Shaping a minibinder for a luciferase domain-containing protein

The starting design is a small helical binder of 67 residues, and it has no reliably predicted seat on its target, a luciferase domain-containing protein from Streptomycetaceae. All structures and outcomes here are a model's informed guesses, not measurements.

Target: MTSPKRSGHPPLVSTDLPVEQLTQSAPVPLQERLRLAFAGLPGVQLGPSFVCVPGTRAGHLAPTVAHGPLEAFLAGTEFGHLHPPYDGSVHLMLPGPVAGRVVADGWGEPAQPPGSVLVYGPRDDEEAETVRELVLASYRFACGDDVPAPEGAAAPDGGDAARIVSAM

Starting binder: MKYPRDDIKYQFLKNSIYFYINRGYNYEEILKKIKKKYKYNKKFMPKDFADDVYDVYLEVLDEIKKR

In silico complex, binder last:
Amino acid sequence: MTSPKRSGHPPLVSTDLPVEQLTQSAPVPLQERLRLAFAGLPGVQLGPSFVCVPGTRAGHLAPTVAHGPLEAFLAGTEFGHLHPPYDGSVHLMLPGPVAGRVVADGWGEPAQPPGSVLVYGPRDDEEAETVRELVLASYRFACGDDVPAPEGAAAPDGGDAARIVSAM
Amino acid sequence: MKYPRDDIKYQFLKNSIYFYINRGYNYEEILKKIKKKYKYNKKFMPKDFADDVYDVYLEVLDEIKKR
């Protein structure tokens, strides 16, 4: 993670299902930037969601690259999705430690199913870059690329976005 | 088959079934996992959903055996 915390108060989110972000909506150009980032990931095809309302653009991973654990997927090979433009938030599966950090730093809140995160829509270019990094983290999780930290090295944890915990 | 082959929902269902078959799941296990989506969407489960999943499951098995 290259940003420490999301600034300001959290947005208002509905209590009804499906959960909607009601305030601080992402500008449409930033939503489009995220959509293009999603669509450009190798092996990803955007389309209807297995789990969310019409108008949601869901990232479905080709089975030939979907090497992540079952926890990386919402259903089938759908690993995350962008909510419709009136909402602008992003629903992602993330590794537990990453999801916890996202919530603790104010970038989102726990969502259903357990282990998923509702990531708040970005309000400016800097936030859009942070959310894009979270999309990439979710993608890597789904591909099986989340690897433990290097063996034995006393690497600092200050560069969380570049760090991967690996099995030796 | 109830879905046109060029429908993106058919493609996603088929990809998901490949994913599960490659992990050793049988039809009943795959159906359970795919049914999960209706739990979070609140949409009514179509009566013939299991049959549609089965048809695609057999199609995927046949494709794998021909390789």

Each step changes the current lead, the best binder so far, beginning with this one.

Step 1. Q: Would Lys42→Ser be a predicted gain or loss for binding? A: Neither one. This binder loop position gives up a long, positive side chain for a small polar one, but the complex stays unresolved either way. Lys42 remains.

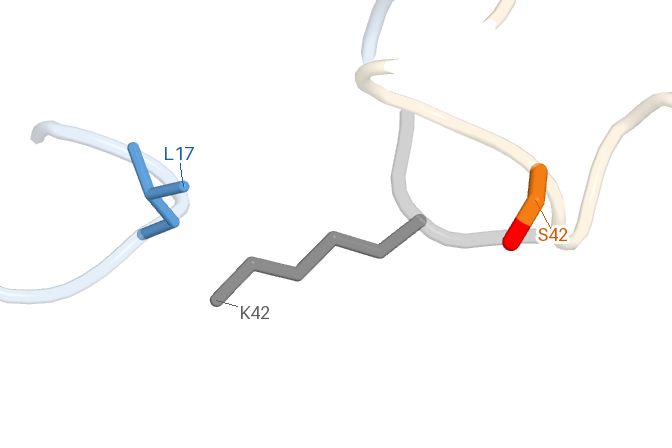
Lys42→Ser near target Leu17, with the old side chain gray, the new one orange and target residues blue. Throughout, dashed lines are the polar contacts of just the one model drawn; the text goes by what most predictions agree on, which may be fewer bonds.

Step 2. Q: Would the variant with Gln11→Trp and Asn15→Arg be a stronger or weaker candidate? A: Weaker, the prediction suggests. The changes add bulk and positive charge to the binder's first helix without settling its placement, so no contact explains the loss. Both are dropped.

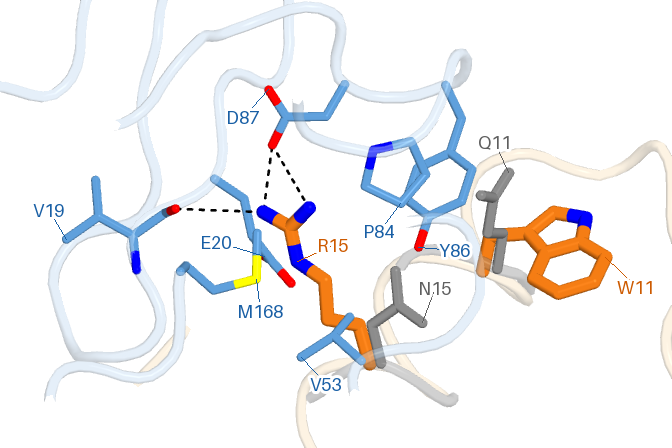
Gln11→Trp and Asn15→Arg, with the old binder overlaid on the new pose, near target residues including Val53, Tyr86 and Asp87.

Step 3. Q: Do Lys9→Gln and Asn15→Asp strengthen, weaken or preserve binding? A: They preserve it, by the computed estimate. The first helix becomes more negative, yet the binder still finds no definite site. Neither change is kept.

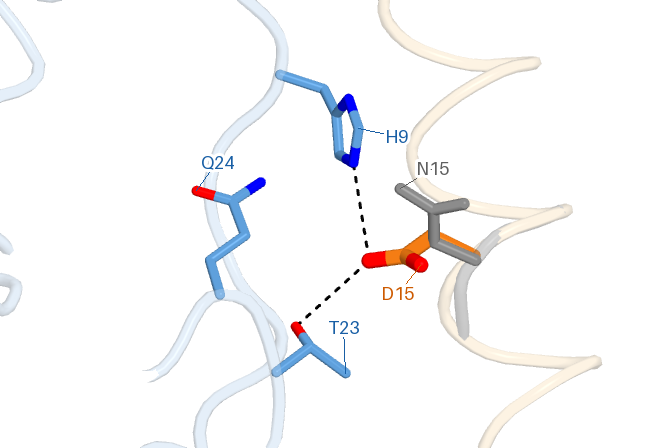
Asn15→Asp, with the old binder overlaid on the new pose, near target His9, Thr23 and Gln24.

Step 4. Q: Weaker or stronger: the binder with Arg23→Leu? A: Weaker, as modelled. Leucine removes a charge and hydrogen-bond donors from the first helix, though without a trustworthy pose the loss cannot be traced to a contact. Arg23 stays.

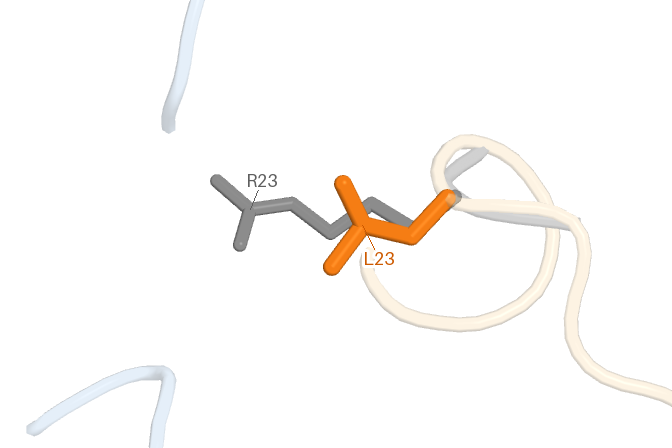
Arg23→Leu, with the old binder overlaid on the new pose and no target residue close enough to draw.

Step 5. Q: Relative to the current lead, would Phe19→Ala and Tyr25→His be expected to raise or lower binding? A: Lower it, most likely. The first helix loses a large hydrophobic ring, and the following loop gets a smaller, more polar one. Placement remains uncertain and either change could be responsible, so both are set aside.

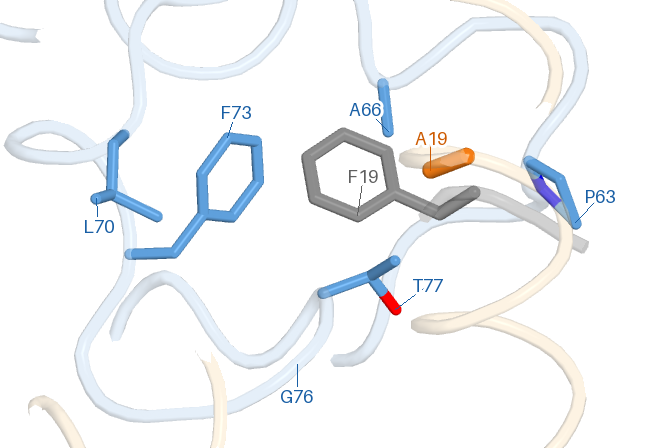
Phe19→Ala near target Ala66, Leu70, Phe73 and Thr77.

Step 6. Q: Would Ile8→Tyr be a gain or a loss? A: A predicted loss. A longer aromatic side chain replaces a compact, branched one in the first helix. Neither version docks convincingly, leaving the cause unclear, and Ile8 is retained.

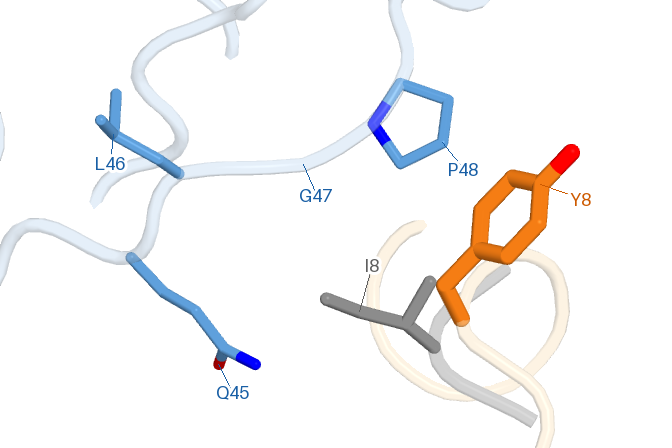
Ile8→Tyr beside target Gln45, Leu46, Gly47 and Pro48.

Step 7. Q: Would the Lys37→Gln variant be a stronger or weaker candidate? A: Stronger, it seems from the model. The binder now takes up a well-defined position, with Gln37 in its second helix resting against target Ala75. A shorter, neutral side chain may suit this small nonpolar neighbor better than lysine does, though one contact hardly explains the whole pose. This variant becomes the current lead.

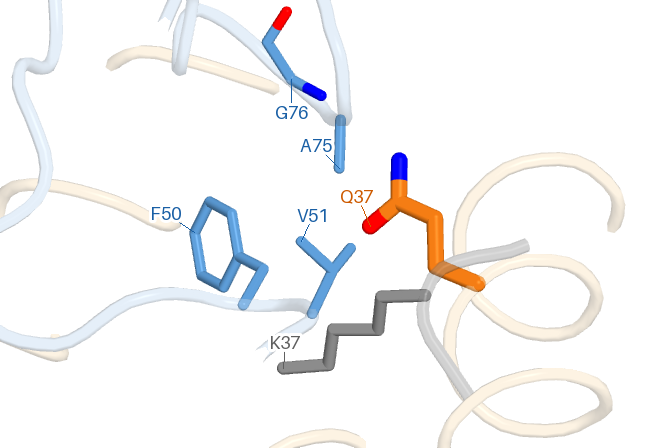
Lys37→Gln near target Phe50, Val51, Ala75 and Gly76.

Step 8. Q: What is the best estimate for Phe12→His with Arg23→Ser: is binding strengthened, weakened or preserved? A: Greatly weakened, by this prediction. In the current lead's first helix, Phe12 nestles against target Gln45, Gly47, Phe50 and His60, while Arg23 hydrogen-bonds to the backbone of target Ala66 and Gly68. Histidine is more polar than phenylalanine, and serine has far less reach than arginine. The defined pose disappears, either change could be the cause, and both are rejected.

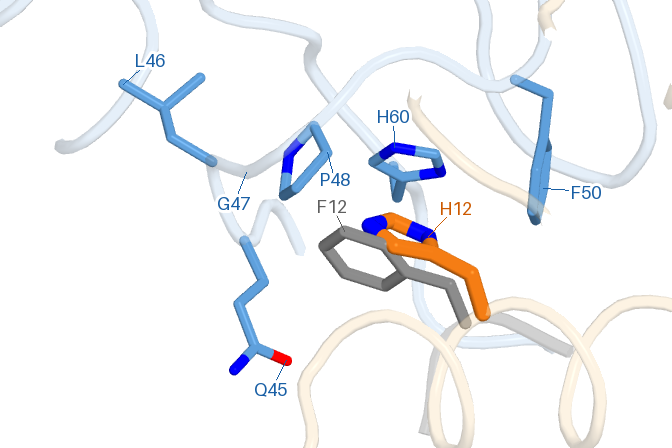
Phe12→His, overlaid on the earlier pose, among target Gln45, Gly47, Phe50 and His60.

Step 9. Q: Weaker or stronger: the binder with Ser16→Asp and Asn22→Leu? A: Weaker, in the prediction. Within the first helix, Ser16 only grazes target Gly76 and Thr77, and Asn22 has no consistent partner. The variant no longer docks reliably. A negative charge close to that target loop may be unwelcome, but the changes are not tested separately. Neither is kept.

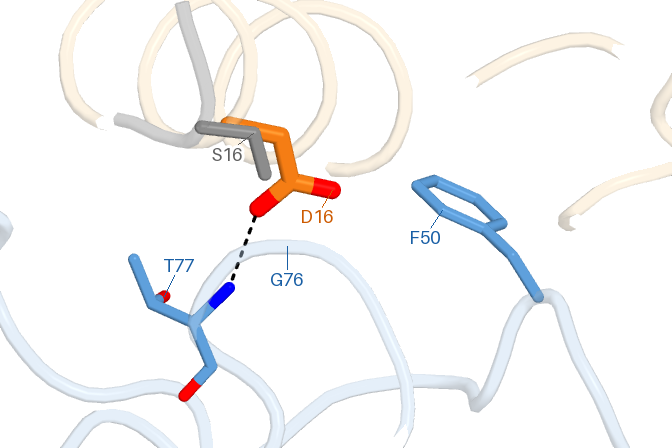
Ser16→Asp near target Phe50, Gly76 and Thr77.

Step 10. Q: Would Leu13→Ile and Arg23→Glu be expected to raise or lower binding? A: Lower it sharply, most likely. Leu13, in the first helix, just brushes target Phe50, while Arg23 bonds to the target backbone at Ala66 and Gly68. Glutamate reverses the charge and cannot donate those hydrogen bonds, which may be why the placement dissolves, although this pair alone cannot tell us. The current lead stands.

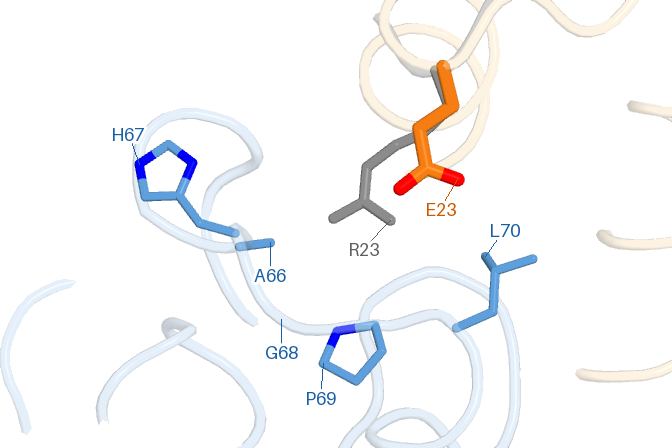
Arg23→Glu, overlaid on the earlier pose, beside the target stretch from Ala66 to Leu70.

Step 11. Q: Would Phe12→Tyr be a gain or a loss? A: A large predicted loss. Adding just a hydroxyl to the ring that lies against target Gln45, Gly47, Phe50 and His60 costs the binder its settled pose. The site probably lacks room, or a polar partner, for that group. Phe12 stays.

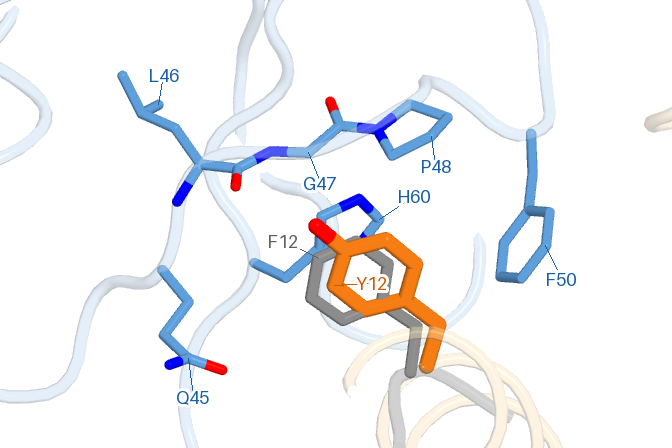
Phe12→Tyr among target Gln45, Gly47, Phe50 and His60.

Step 12. Q: Would Leu13→Ile alone make a stronger or weaker candidate? A: Neither; it seems equivalent in the model. Isoleucine sits against target Phe50 more fully than leucine does, with no clear benefit, so Leu13 remains. This tolerance points to Arg23→Glu as the likely trouble in step 10.

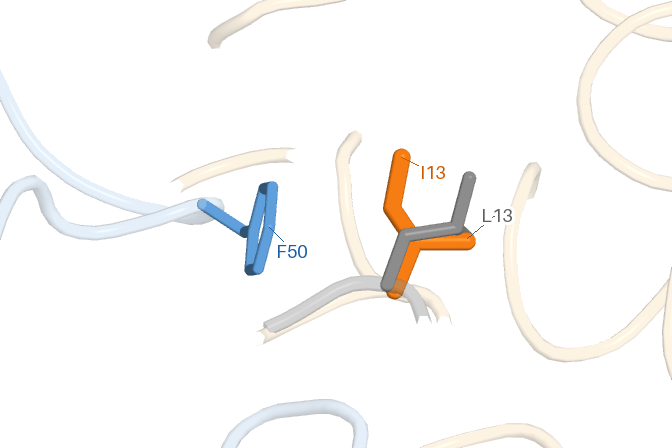
Leu13→Ile beside target Phe50.

Step 13. Q: Does Arg23→His strengthen, weaken or preserve binding? A: It preserves it, by the computed estimate. The backbone hydrogen bonds to target Ala66 and Gly68 give way to a ring leaning on target Leu70. Those bonds therefore appear replaceable, with the new packing perhaps compensating. The current lead keeps Arg23.

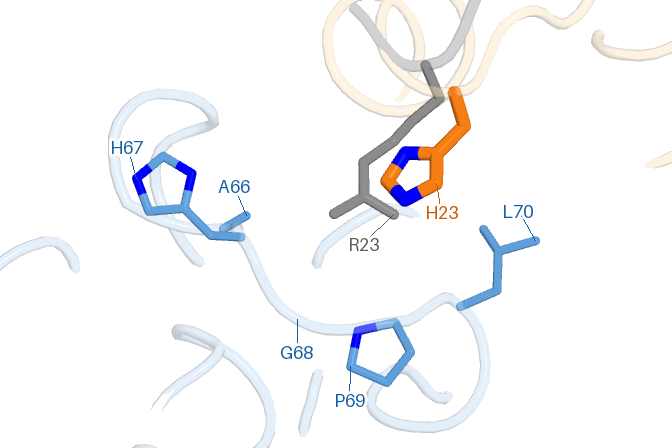
Arg23→His near target Ala66, Gly68 and Leu70.

Step 14. Q: Weaker or stronger: the binder with Phe12→Met and Met45→Ser? A: Much weaker, as modelled. Both original side chains touch target Phe50, Phe12 from the first helix and Met45 from a loop. Losing a flat ring and a long hydrophobic chain together plausibly undermines that patch, and no dependable pose survives. Their shares are unknown, and both changes are discarded.

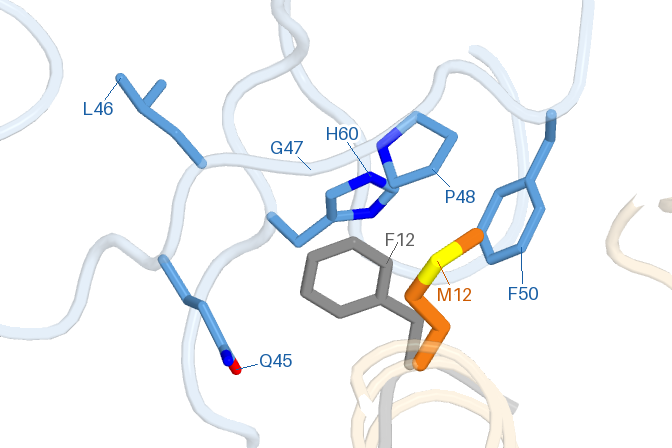
Phe12→Met among target Gln45, Gly47, Phe50 and His60.

Step 15. Q: Relative to the current lead, would Phe44→Leu be expected to raise or lower binding? A: Neither; it would likely leave binding unchanged. Phe44, in a binder loop, lies against target Cys52 and Val53, whereas leucine makes no lasting contact. The ring's packing seems dispensable, but the change is not adopted.

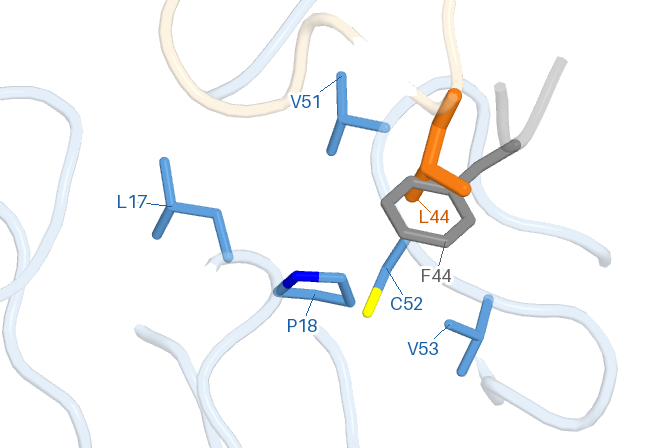
Phe44→Leu near target Val51, Cys52 and Val53.

Step 16. Q: Would Phe19→Met and Phe44→Ile be a gain or a loss? A: A large predicted gain. In the first helix, Phe19 touches target Ala66, Leu70, Phe73 and Thr77; Met19 keeps only Phe73 and Thr77. Ile44 lets go of target Cys52 and Val53. Elsewhere, binder Arg23 now also rests on target Leu70, and binder Tyr40 meets target Pro113 and Pro114. Slimmer side chains may let the binder settle more closely, but neither change can be credited alone. Both are kept.

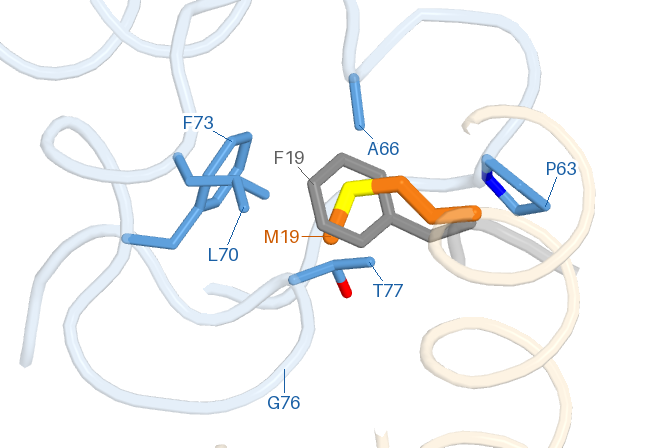
Phe19→Met near target Ala66, Leu70, Phe73 and Thr77.

The overall best design carries Lys37→Gln, Phe19→Met and Phe44→Ile. It is predicted to bind far better than the start, with a well-defined interface.

Final binder: MKYPRDDIKYQFLKNSIYMYINRGYNYEEILKKIKKQYKYNKKIMPKDFADDVYDVYLEVLDEIKKR

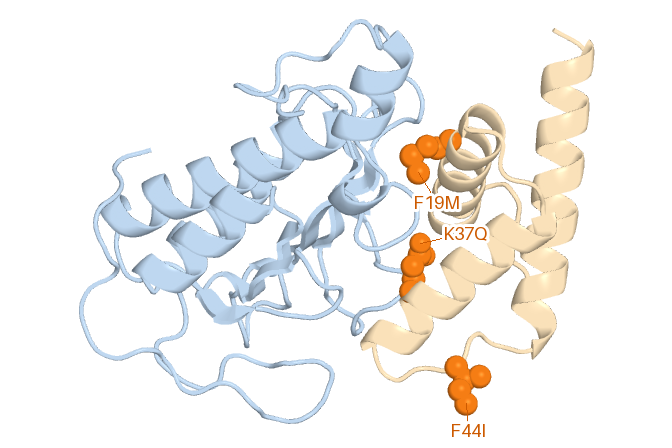
The final complex, with the target pale blue, the binder pale orange and side chains that differ from the start as orange spheres.

What does this target want? The predictions favor a hydrophobic cluster around target Pro48 and Phe50, centered on binder Phe12 and supported by binder Tyr3, Ile8, Lys9 and Phe49. Further along the first helix, they favor small, polar Ser16 bonding to the backbone of target Thr77, flexible Met19 against target Phe73, and Tyr20 bonding to the backbone of target Gly76. At binder position 23, arginine or histidine suits the region around target Leu70. The second helix offers neutral Gln37 to target Ala75 and aromatic Tyr40 to target Pro113 and Pro114, while binder position 44 needs no ring.

The same predictions argue against tyrosine at binder positions 8 and 12, leucine and probably glutamate at 23, and lysine at 37. Other replacements of Phe12, alanine at 19, aspartate at 16 and serine at 45 also deserve caution, though each is seen only alongside another change.